# Substitutions in a minibinder against a Planctomycetia isomerase

The target is 1-(5-phosphoribosyl)-5-[(5-phosphoribosylamino)methylideneamino] imidazole-4-carboxamide isomerase from Planctomycetia.

Target sequence: MKSKFQVIPVLDVLGGQAVHAVGGDRARYRPLRSILHPSPGLRELARAFRDSLGLATVYLADLDAITSGEGDPTRNAEIVDLGLGLWLDAGVRDERDVAPLLALDRVRVVAGLETLRGPDALANLLDACGPDRLIVSLDLRDGRPITPRREAWPEDDATALGLRILDMGVGRLILLDLSRVGRGSGMGTERLLDSLLRSHPHAEITVGGGVSRIEDLDECRDRGASAVLVGSALHDGRIDRRALERFLESSGG

Starting binder, the first template: MSPAVEAIVRIILKLLREAKEKGADEAKIADLARRALEDPEENAYDVFLETPEFPGISLERYQQ

Structure prediction before any mutation:
């Protein structure tokens, strides 16, 4: 049975705090400024997602773990202890990275193809996590897959690669076209989403990138996405509690 | 220096050490280390993005 559609707030972590990109053509990281809470504290922001916005899951891109090889399990536990689900990108390369992450039962592991060692590593990761606790992120640039290990991932067609991943038994996928992030022109993954759901109608597919207003969420849900990742629009109030409540109540699950 | 900036500097120095072991340009490494240590509150976030061993992820998905 497919889960209820979710809006999932995104936090990037650097130096143990929430950060966000600022600046024009060359983004810079700075501590997050959010209307939801006056400091970039991860626990406090996660609590605000739950209490002020009524949201149940947080996506965490842990740049500390990705770049240093070491996350902070205490921080992850604090978020989970709020009763939230945690989708955690900690830069996993293969199954040897996941035992500490899986120790918290509400954690799902996000694995990007840029950090995975290859298809055999993905298969081993799937065996270790199970299809419910593994999320594969299929990242694109201008409609084409991003993979630094081209020899391991020769597919240059996004549908072919997505189908390969789903055919392996992966149950959860994120689709994100990086050419659309920070732009107000749509997510760019609509046809890919349609194609993957046609073949795998029970797959839990999450989309995101460039969400700026509530109408962006309507389109995702109407096309059959299971969730949508939202960044800055929650932190600057472009999507507020009232809009979220109406949106989530209007189509039910 | 804030605890967050201190942690970022530690990450930078770790990454620069790894880059040096792999034969990266030592003059560039020394310049990045100097900038991070001399004025960390001002420079750490920018030096982090310039560190040459920031491998295997596309930062654009984290720049929303």
């Amino acid at each position: 049975m497919k889960s209820k559609f979710q809006v999932i707030p995104v936090l990037d972590v650097l130096g143990g705090q929430a950060v966000h990109a600022v600046g024009g053509d060359r983004a810079r990281y700075r501590p997050l400024r959010s209307i939801l809470h006056p400091s970039p504290g991860l626990r406090e922001l996660a609590r605000a997602f739950r209490d002020s916005l009524g949201l149940a899951t947080v996506y965490l891109a842990d740049l500390d773990a990705i770049t240093s090889g070491e996350g902070d399990p205490t921080r992850n536990a604090e978020i989970v202890d709020l009763g939230l689900g945690l989708w955690l990108d900690a830069g996993v390369r293969d199954e040897r990275d996941v035992a500490p992450l899986l120790a918290l039962d509400r954690v799902r592991v996000v694995a990007g193809l840029e950090t995975l060692r290859g298809p055999d590593a993905l298969a081993n990761l799937l065996d270790a996590c199970g299809p419910d606790r593994l999320i594969v992120s299929l990242d694109l640039r201008d409609g084409r897959p991003i993979t630094p290990r081209r020899e391991a991932w020769p597919e240059d067609d996004a549908t072919a690669l997505g189908l390969r991943i789903l055919d392996m038994g992966v149950g959860r996928l994120i689709l994100l076209d990086l050419s659309r992030v920070g732009r107000g022109s749509g997510m760019g993954t609509e046809r890919l989403l349609d194609s993957l759901l046609r073949s795998h109608p029970h797959a839990e597919i999450t989309v995101g990138g460039g969400v700026s207003r509530i109408e962006d969420l309507d389109e995702c849900r109407d096309r059959g996405a299971s969730a949508v990742l939202v960044g800055s629009a929650l932190h600057d109030g472009r999507i507020d509690r009232r809009a979220l409540e109406r949106f989530l109540e209007s189509s039910g699950g | 220096m804030s605890p967050a900036v201190e942690a970022i500097v530690r990450i930078i120095l770790k990454l620069l050490r790894e880059a040096k072991e792999k034969g990266a340009d030592e003059a560039k490494i020394a310049d990045l280390a100097r900038r991070a240590l001399e004025d960390p509150e001002e420079n750490a976030y920018d030096v982090f993005l310039e560190t040459p061993e920031f491998p295997g992820i596309s930062l654009e998905r984290y720049q929303q």

All structures and effects on binding described here are computed predictions, not laboratory measurements.

## 1. Gly56Lys

The binder's loop residue Gly56 grazes the target's Glu114. With lysine there, predicted binding is essentially unchanged, so the template stays. The new hydrogen bond to Glu114 involves backbone, suggesting that the added charge contributes little.

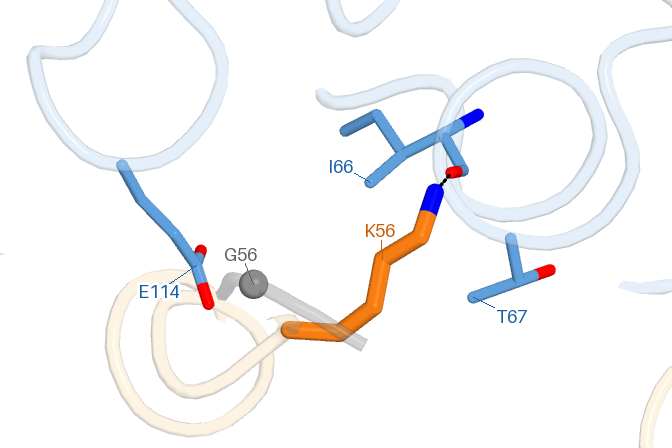
Gly56Lys (old side chain gray, new orange) beside target Ile66, Thr67 and Glu114 (blue). These views use one predicted model apiece and draw its polar contacts as dashes; only those that persist from model to model count as bonds in the text.

## 2. Ile11Lys and Tyr45Trp

Ile11, in binder helix 1, rests against target Asp64, while Tyr45, in helix 3, covers target Leu14, Tyr29, Arg30 and Pro31. The variant scores far below the template and cannot be placed reliably. Lysine may sacrifice nonpolar packing, or tryptophan may be too bulky.

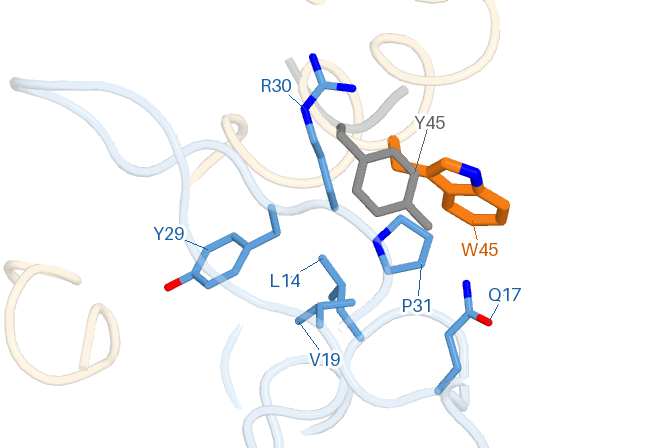
Tyr45Trp among target Leu14, Tyr29, Arg30 and Pro31.

## 3. Gly56Ile

Isoleucine replaces the loop glycine near target Glu114. The variant scores level with the template and is set aside. Ile56 makes no lasting target contact, which may explain why this position accepts such different side chains.

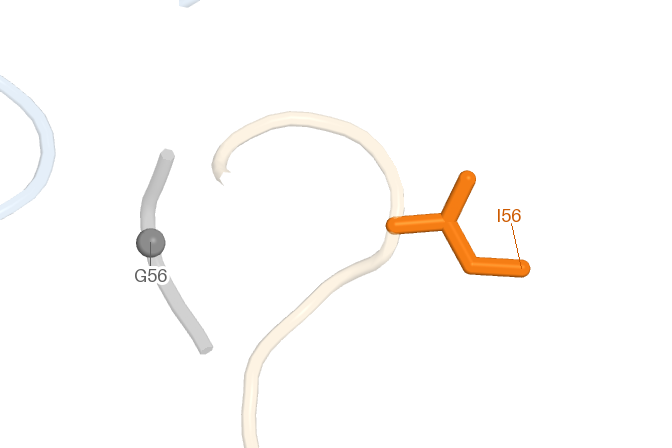
Gly56Ile, with the old binder overlaid on the new pose.

## 4. Ile8Tyr and Phe48Tyr

Ile8, in helix 1, touches target Leu14 and Gly15; Phe48, in helix 3, touches target Leu14, Tyr29 and Thr67. Together the substitutions are predicted to destabilize the complex severely, leaving no dependable arrangement. Either an extra ring or a buried hydroxyl could disrupt the packing around Leu14.

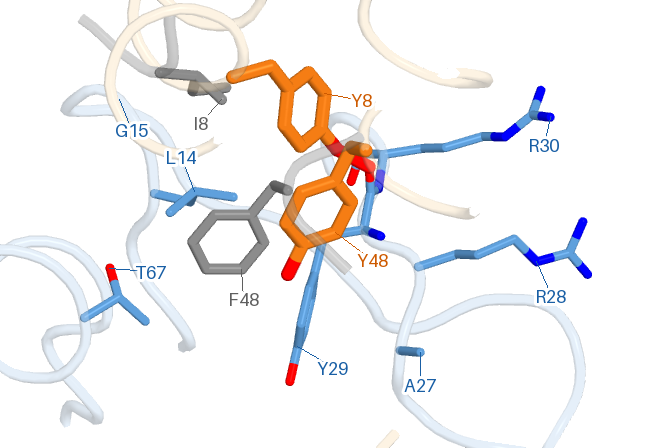
Ile8Tyr and Phe48Tyr around target Leu14, Gly15, Tyr29 and Thr67.

## 5. Ala33Ser and Gln64His

Ala33, in helix 2, lies outside the interface, and the terminal Gln64 brushes target Gly182, Arg183, Gly210 and Ser232. Predicted binding hardly moves, and the template is retained. His64 meets target Val10, without a net benefit in this pairing.

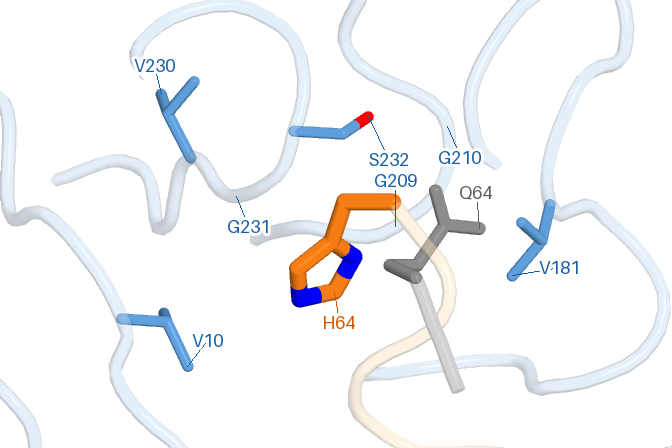
Gln64His near target Val10, Val181, Gly210 and Ser232.

## 6. Phe48Arg and Leu59Tyr

Phe48 and the loop residue Leu59 both lean on target Tyr29. By the model, this variant is much less likely to bind, and its placement is uncertain. Burying arginine's charge in a nonpolar patch is a plausible cause, though the larger Tyr59 may contribute.

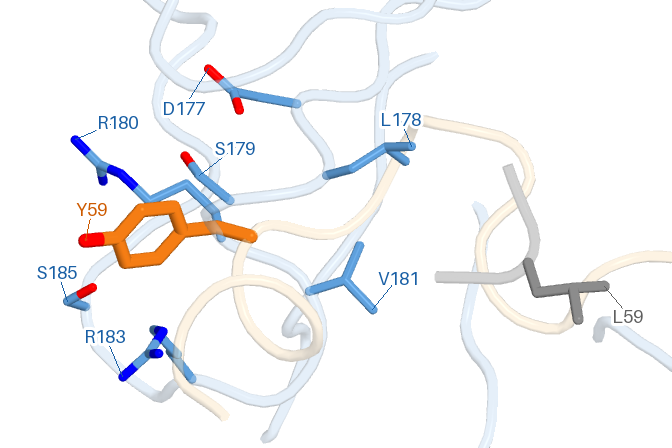
Leu59Tyr, overlaid on the template's pose, near target Leu178, Arg180 and Val181.

## 7. Glu60Asp

Glu60, in the binder's tail, forms a salt bridge with target Arg141 and touches target Leu178. The shorter acid scores about the same and is not adopted. Asp60 keeps the bridge but loses Leu178, so charge seems to matter more than length.

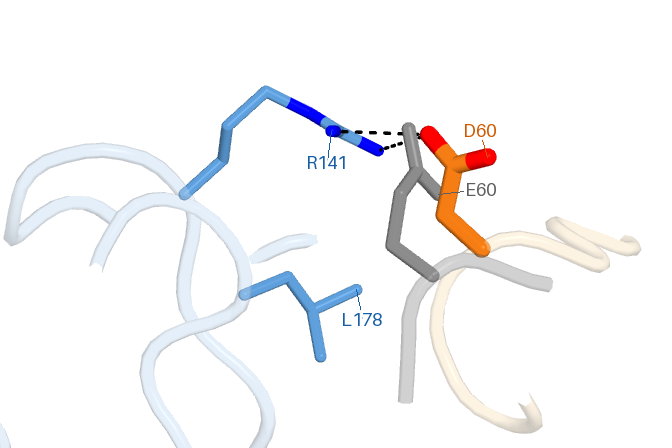
Glu60Asp beside target Arg141 and Leu178.

## 8. Ala4Gly and Ser58Asp

Ala4, in helix 1, contacts target Gln17, and the loop residue Ser58 hydrogen-bonds to target Glu114. The pair is predicted to weaken binding sharply, and no convincing complex emerges. Aspartate may repel Glu114, while glycine may loosen the helix.

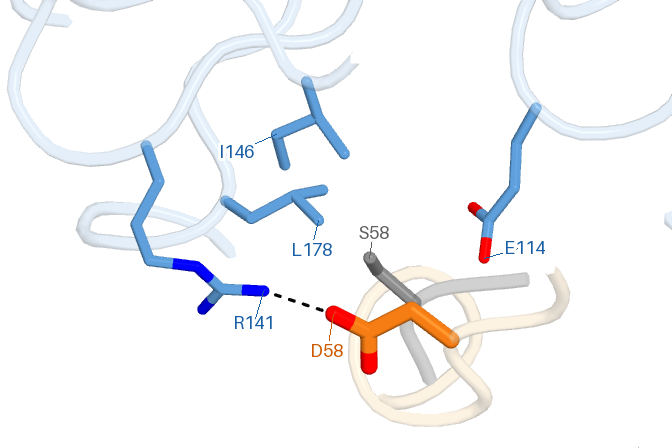
Ser58Asp near target Glu114, Arg141, Ile146 and Leu178.

## 9. Leu15Glu and Arg61Lys

Leu15, in helix 1, touches target Thr67. Arg61, in the tail, forms salt bridges with the target's Asp89 and Asp139, hydrogen-bonds to its Ser137 and lies against its Leu178. The variant scores far below the template, with no trustworthy placement. Lysine probably cannot reproduce arginine's branched hydrogen bonding, but losing the nonpolar Leu15 could also be responsible.

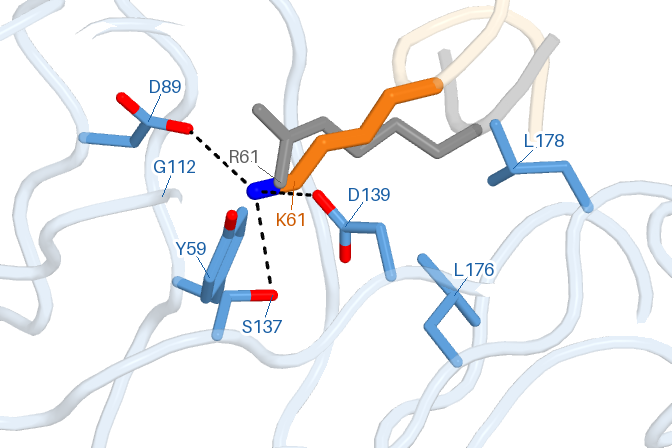
Arg61Lys among target Asp89, Ser137, Asp139 and Leu178.

## 10. Ile11Arg and Arg61Met

These substitutions alter Ile11, beside target Asp64, and Arg61, between target Asp89 and Asp139. The model finds binding far less likely and settles on no clear orientation. Methionine cannot form salt bridges, and position 11 may tolerate charge poorly; the two effects cannot be separated.

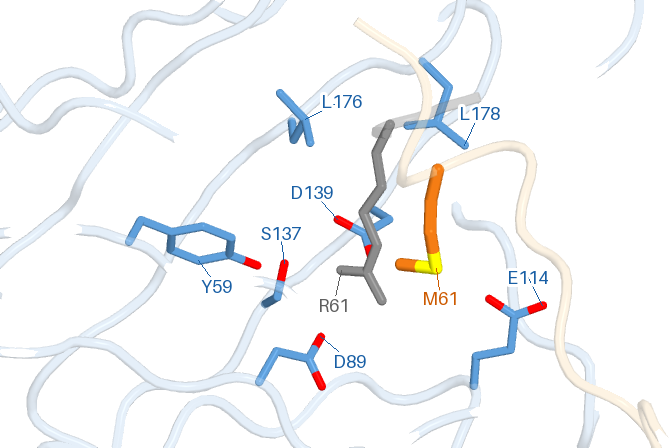
Arg61Met among target Asp89, Glu114, Ser137 and Asp139.

## 11. Pro52Ala and Gln64His

Pro52, in helix 3, has no persistent target contact, and Gln64 only skims the surface. The pair is predicted to stabilize the complex greatly, and both enter the template. Ala52 grazes target Thr67, His64 nestles against target Val10 and Val181, and binder Tyr62 gains a backbone hydrogen bond to target Tyr29.

Since Gln64His brings no gain alongside Ala33Ser, removing proline may matter, perhaps by making the helix more regular. Pro52Ala is not tested alone, however, so the gain may need both.

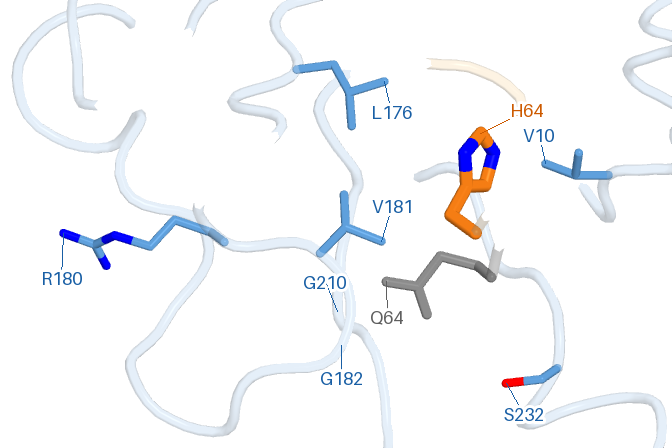
Gln64His beside target Val10, Leu176 and Val181.

## 12. Ser58Asn

Ser58 now holds target Glu114 through a backbone hydrogen bond. Asparagine leaves predicted binding about the same and is not kept. It also hydrogen-bonds to Glu114 and rests against it, suggesting that either neutral polar residue suits this acidic neighbor.

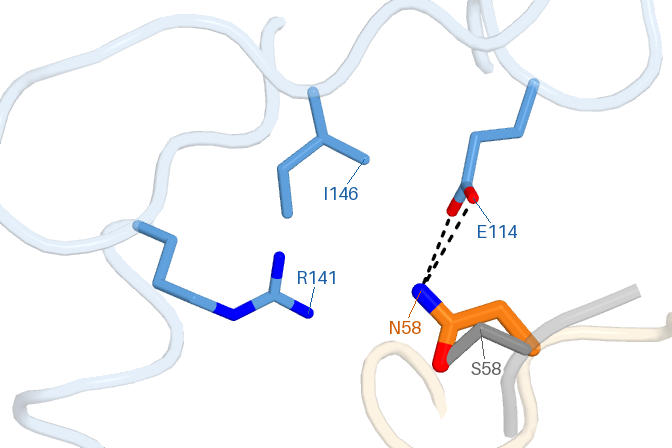
Ser58Asn near target Glu114, Arg141 and Ile146.

## 13. Asp46Gln and Ile57His

Asp46, in helix 3, forms a salt bridge with target Arg30, and the loop residue Ile57 contacts target Ile66. The substitutions are predicted to weaken binding. Gln46 lies against target Arg28 without the bridge, and His57 scarcely reaches Ile66. Either loss could explain the decline.

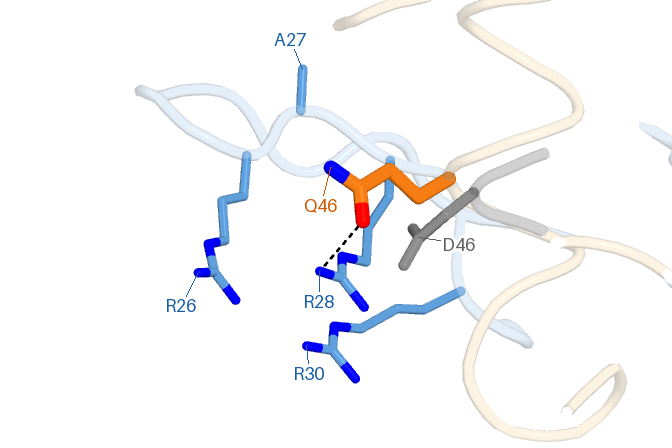
Asp46Gln beside target Arg26, Ala27, Arg28 and Arg30.

## 14. Pro55Ala

Pro55, at the end of helix 3, makes no sustained target contact. Alanine is predicted to strengthen binding and joins the template. Ala55 also stays off the target, while binder Ile57 gains target Thr67 and binder Ile11 loses target Ser68. These contacts do not clearly explain the gain; restoring a backbone amide hydrogen may steady the helix leading into the tail.

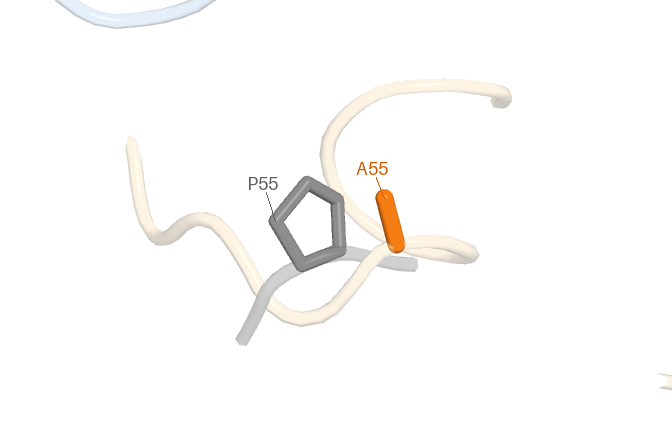
Pro55Ala, with no target residue close enough to show.

## 15. Ala4Arg and Arg61Tyr

Ala4 sits against target Gln17, and Arg61 bridges target Asp89 and Asp139. The model predicts a much less stable complex. Arg4 adds contact with target Gly15, while Tyr61 lies against target Glu114, Asp139 and Ile146 without salt bridges. Binder Tyr62 also loses its hydrogen bond to Asp89. The broken polar network is the likelier cause, although Arg4 may share the blame.

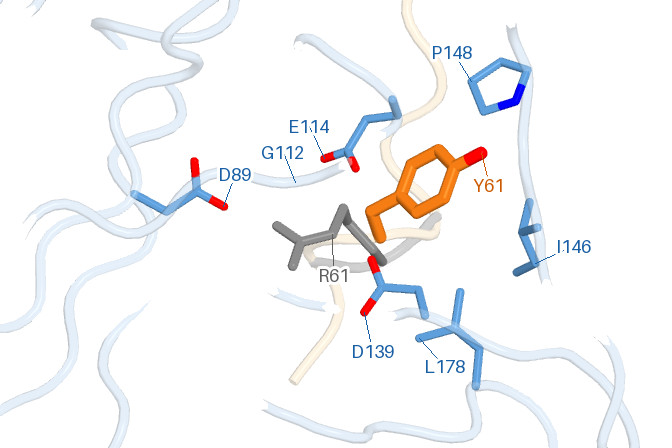
Arg61Tyr among target Asp89, Glu114, Asp139 and Ile146.

## 16. Ala52Gln

Ala52 has no consistent target contact in the template. With glutamine, the variant is far less likely to bind, by the model. Gln52 and binder Leu59 both reach target Thr67, so added contact is no guarantee of improvement. The longer polar side chain may disturb how helix 3 sits.

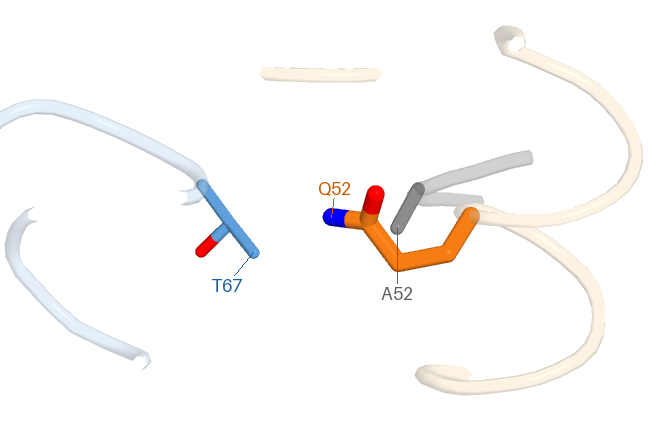
Ala52Gln beside target Thr67.

## 17. Tyr45Lys and Glu50Asp

In helix 3, Tyr45 covers target Leu14, Tyr29 and Pro31, whereas Glu50 has no regular target partner. The variant scores far below the template. Lys45 touches target Tyr29, Arg30 and Pro31 but loses Leu14, and Asp50 forms a salt bridge with target Arg26. That bridge probably cannot make up for the lost aromatic packing, though neither substitution is isolated.

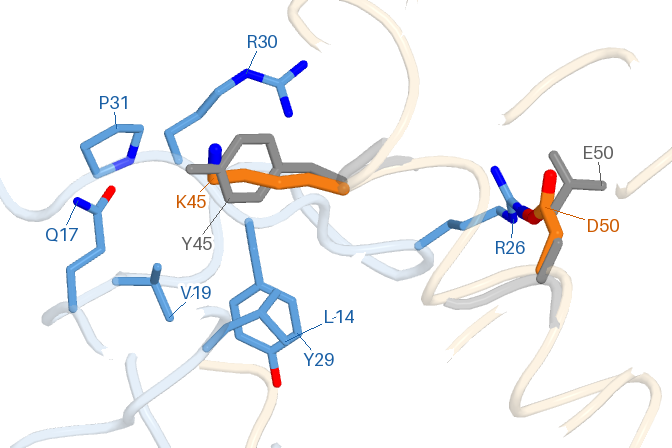
Tyr45Lys and Glu50Asp near target Leu14, Arg26, Tyr29 and Pro31.

## The resulting design

The best design is variant 14, carrying Pro52Ala, Pro55Ala and Gln64His. It scores far above the starting binder, and its interface is predicted with confidence.

Final sequence: MSPAVEAIVRIILKLLREAKEKGADEAKIADLARRALEDPEENAYDVFLETAEFAGISLERYQH

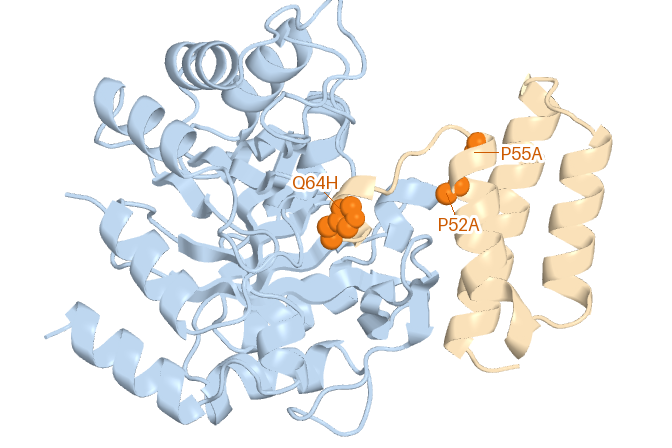
The final complex, with the target pale blue, the binder pale orange and the substituted side chains as orange spheres.

## What this target wants from a binder

The predictions favor a tail that complements the target's charges. Binder Arg61 engages target Asp89, Ser137 and Asp139, binder Tyr62 adds packing and a hydrogen bond to Asp89, and either acid at position 60 pairs with target Arg141. Serine or asparagine suits position 58, and histidine at 64 fits against target Val181.

On the binder's helices, the model favors nonpolar or aromatic residues at 8, 11, 15, 45 and 48, covering the target around Leu14, Tyr29 and Thr67, with Asp46 facing target Arg30. The best-scoring helix 3 has alanine in place of proline at 52 and 55, while loop position 56 is permissive.

The clearest thing to avoid is glutamine at 52. The predictions also disfavor replacing Arg61, placing an acid at 58, and adding charge or bulk to the helical packing residues, although these warnings rest on paired substitutions.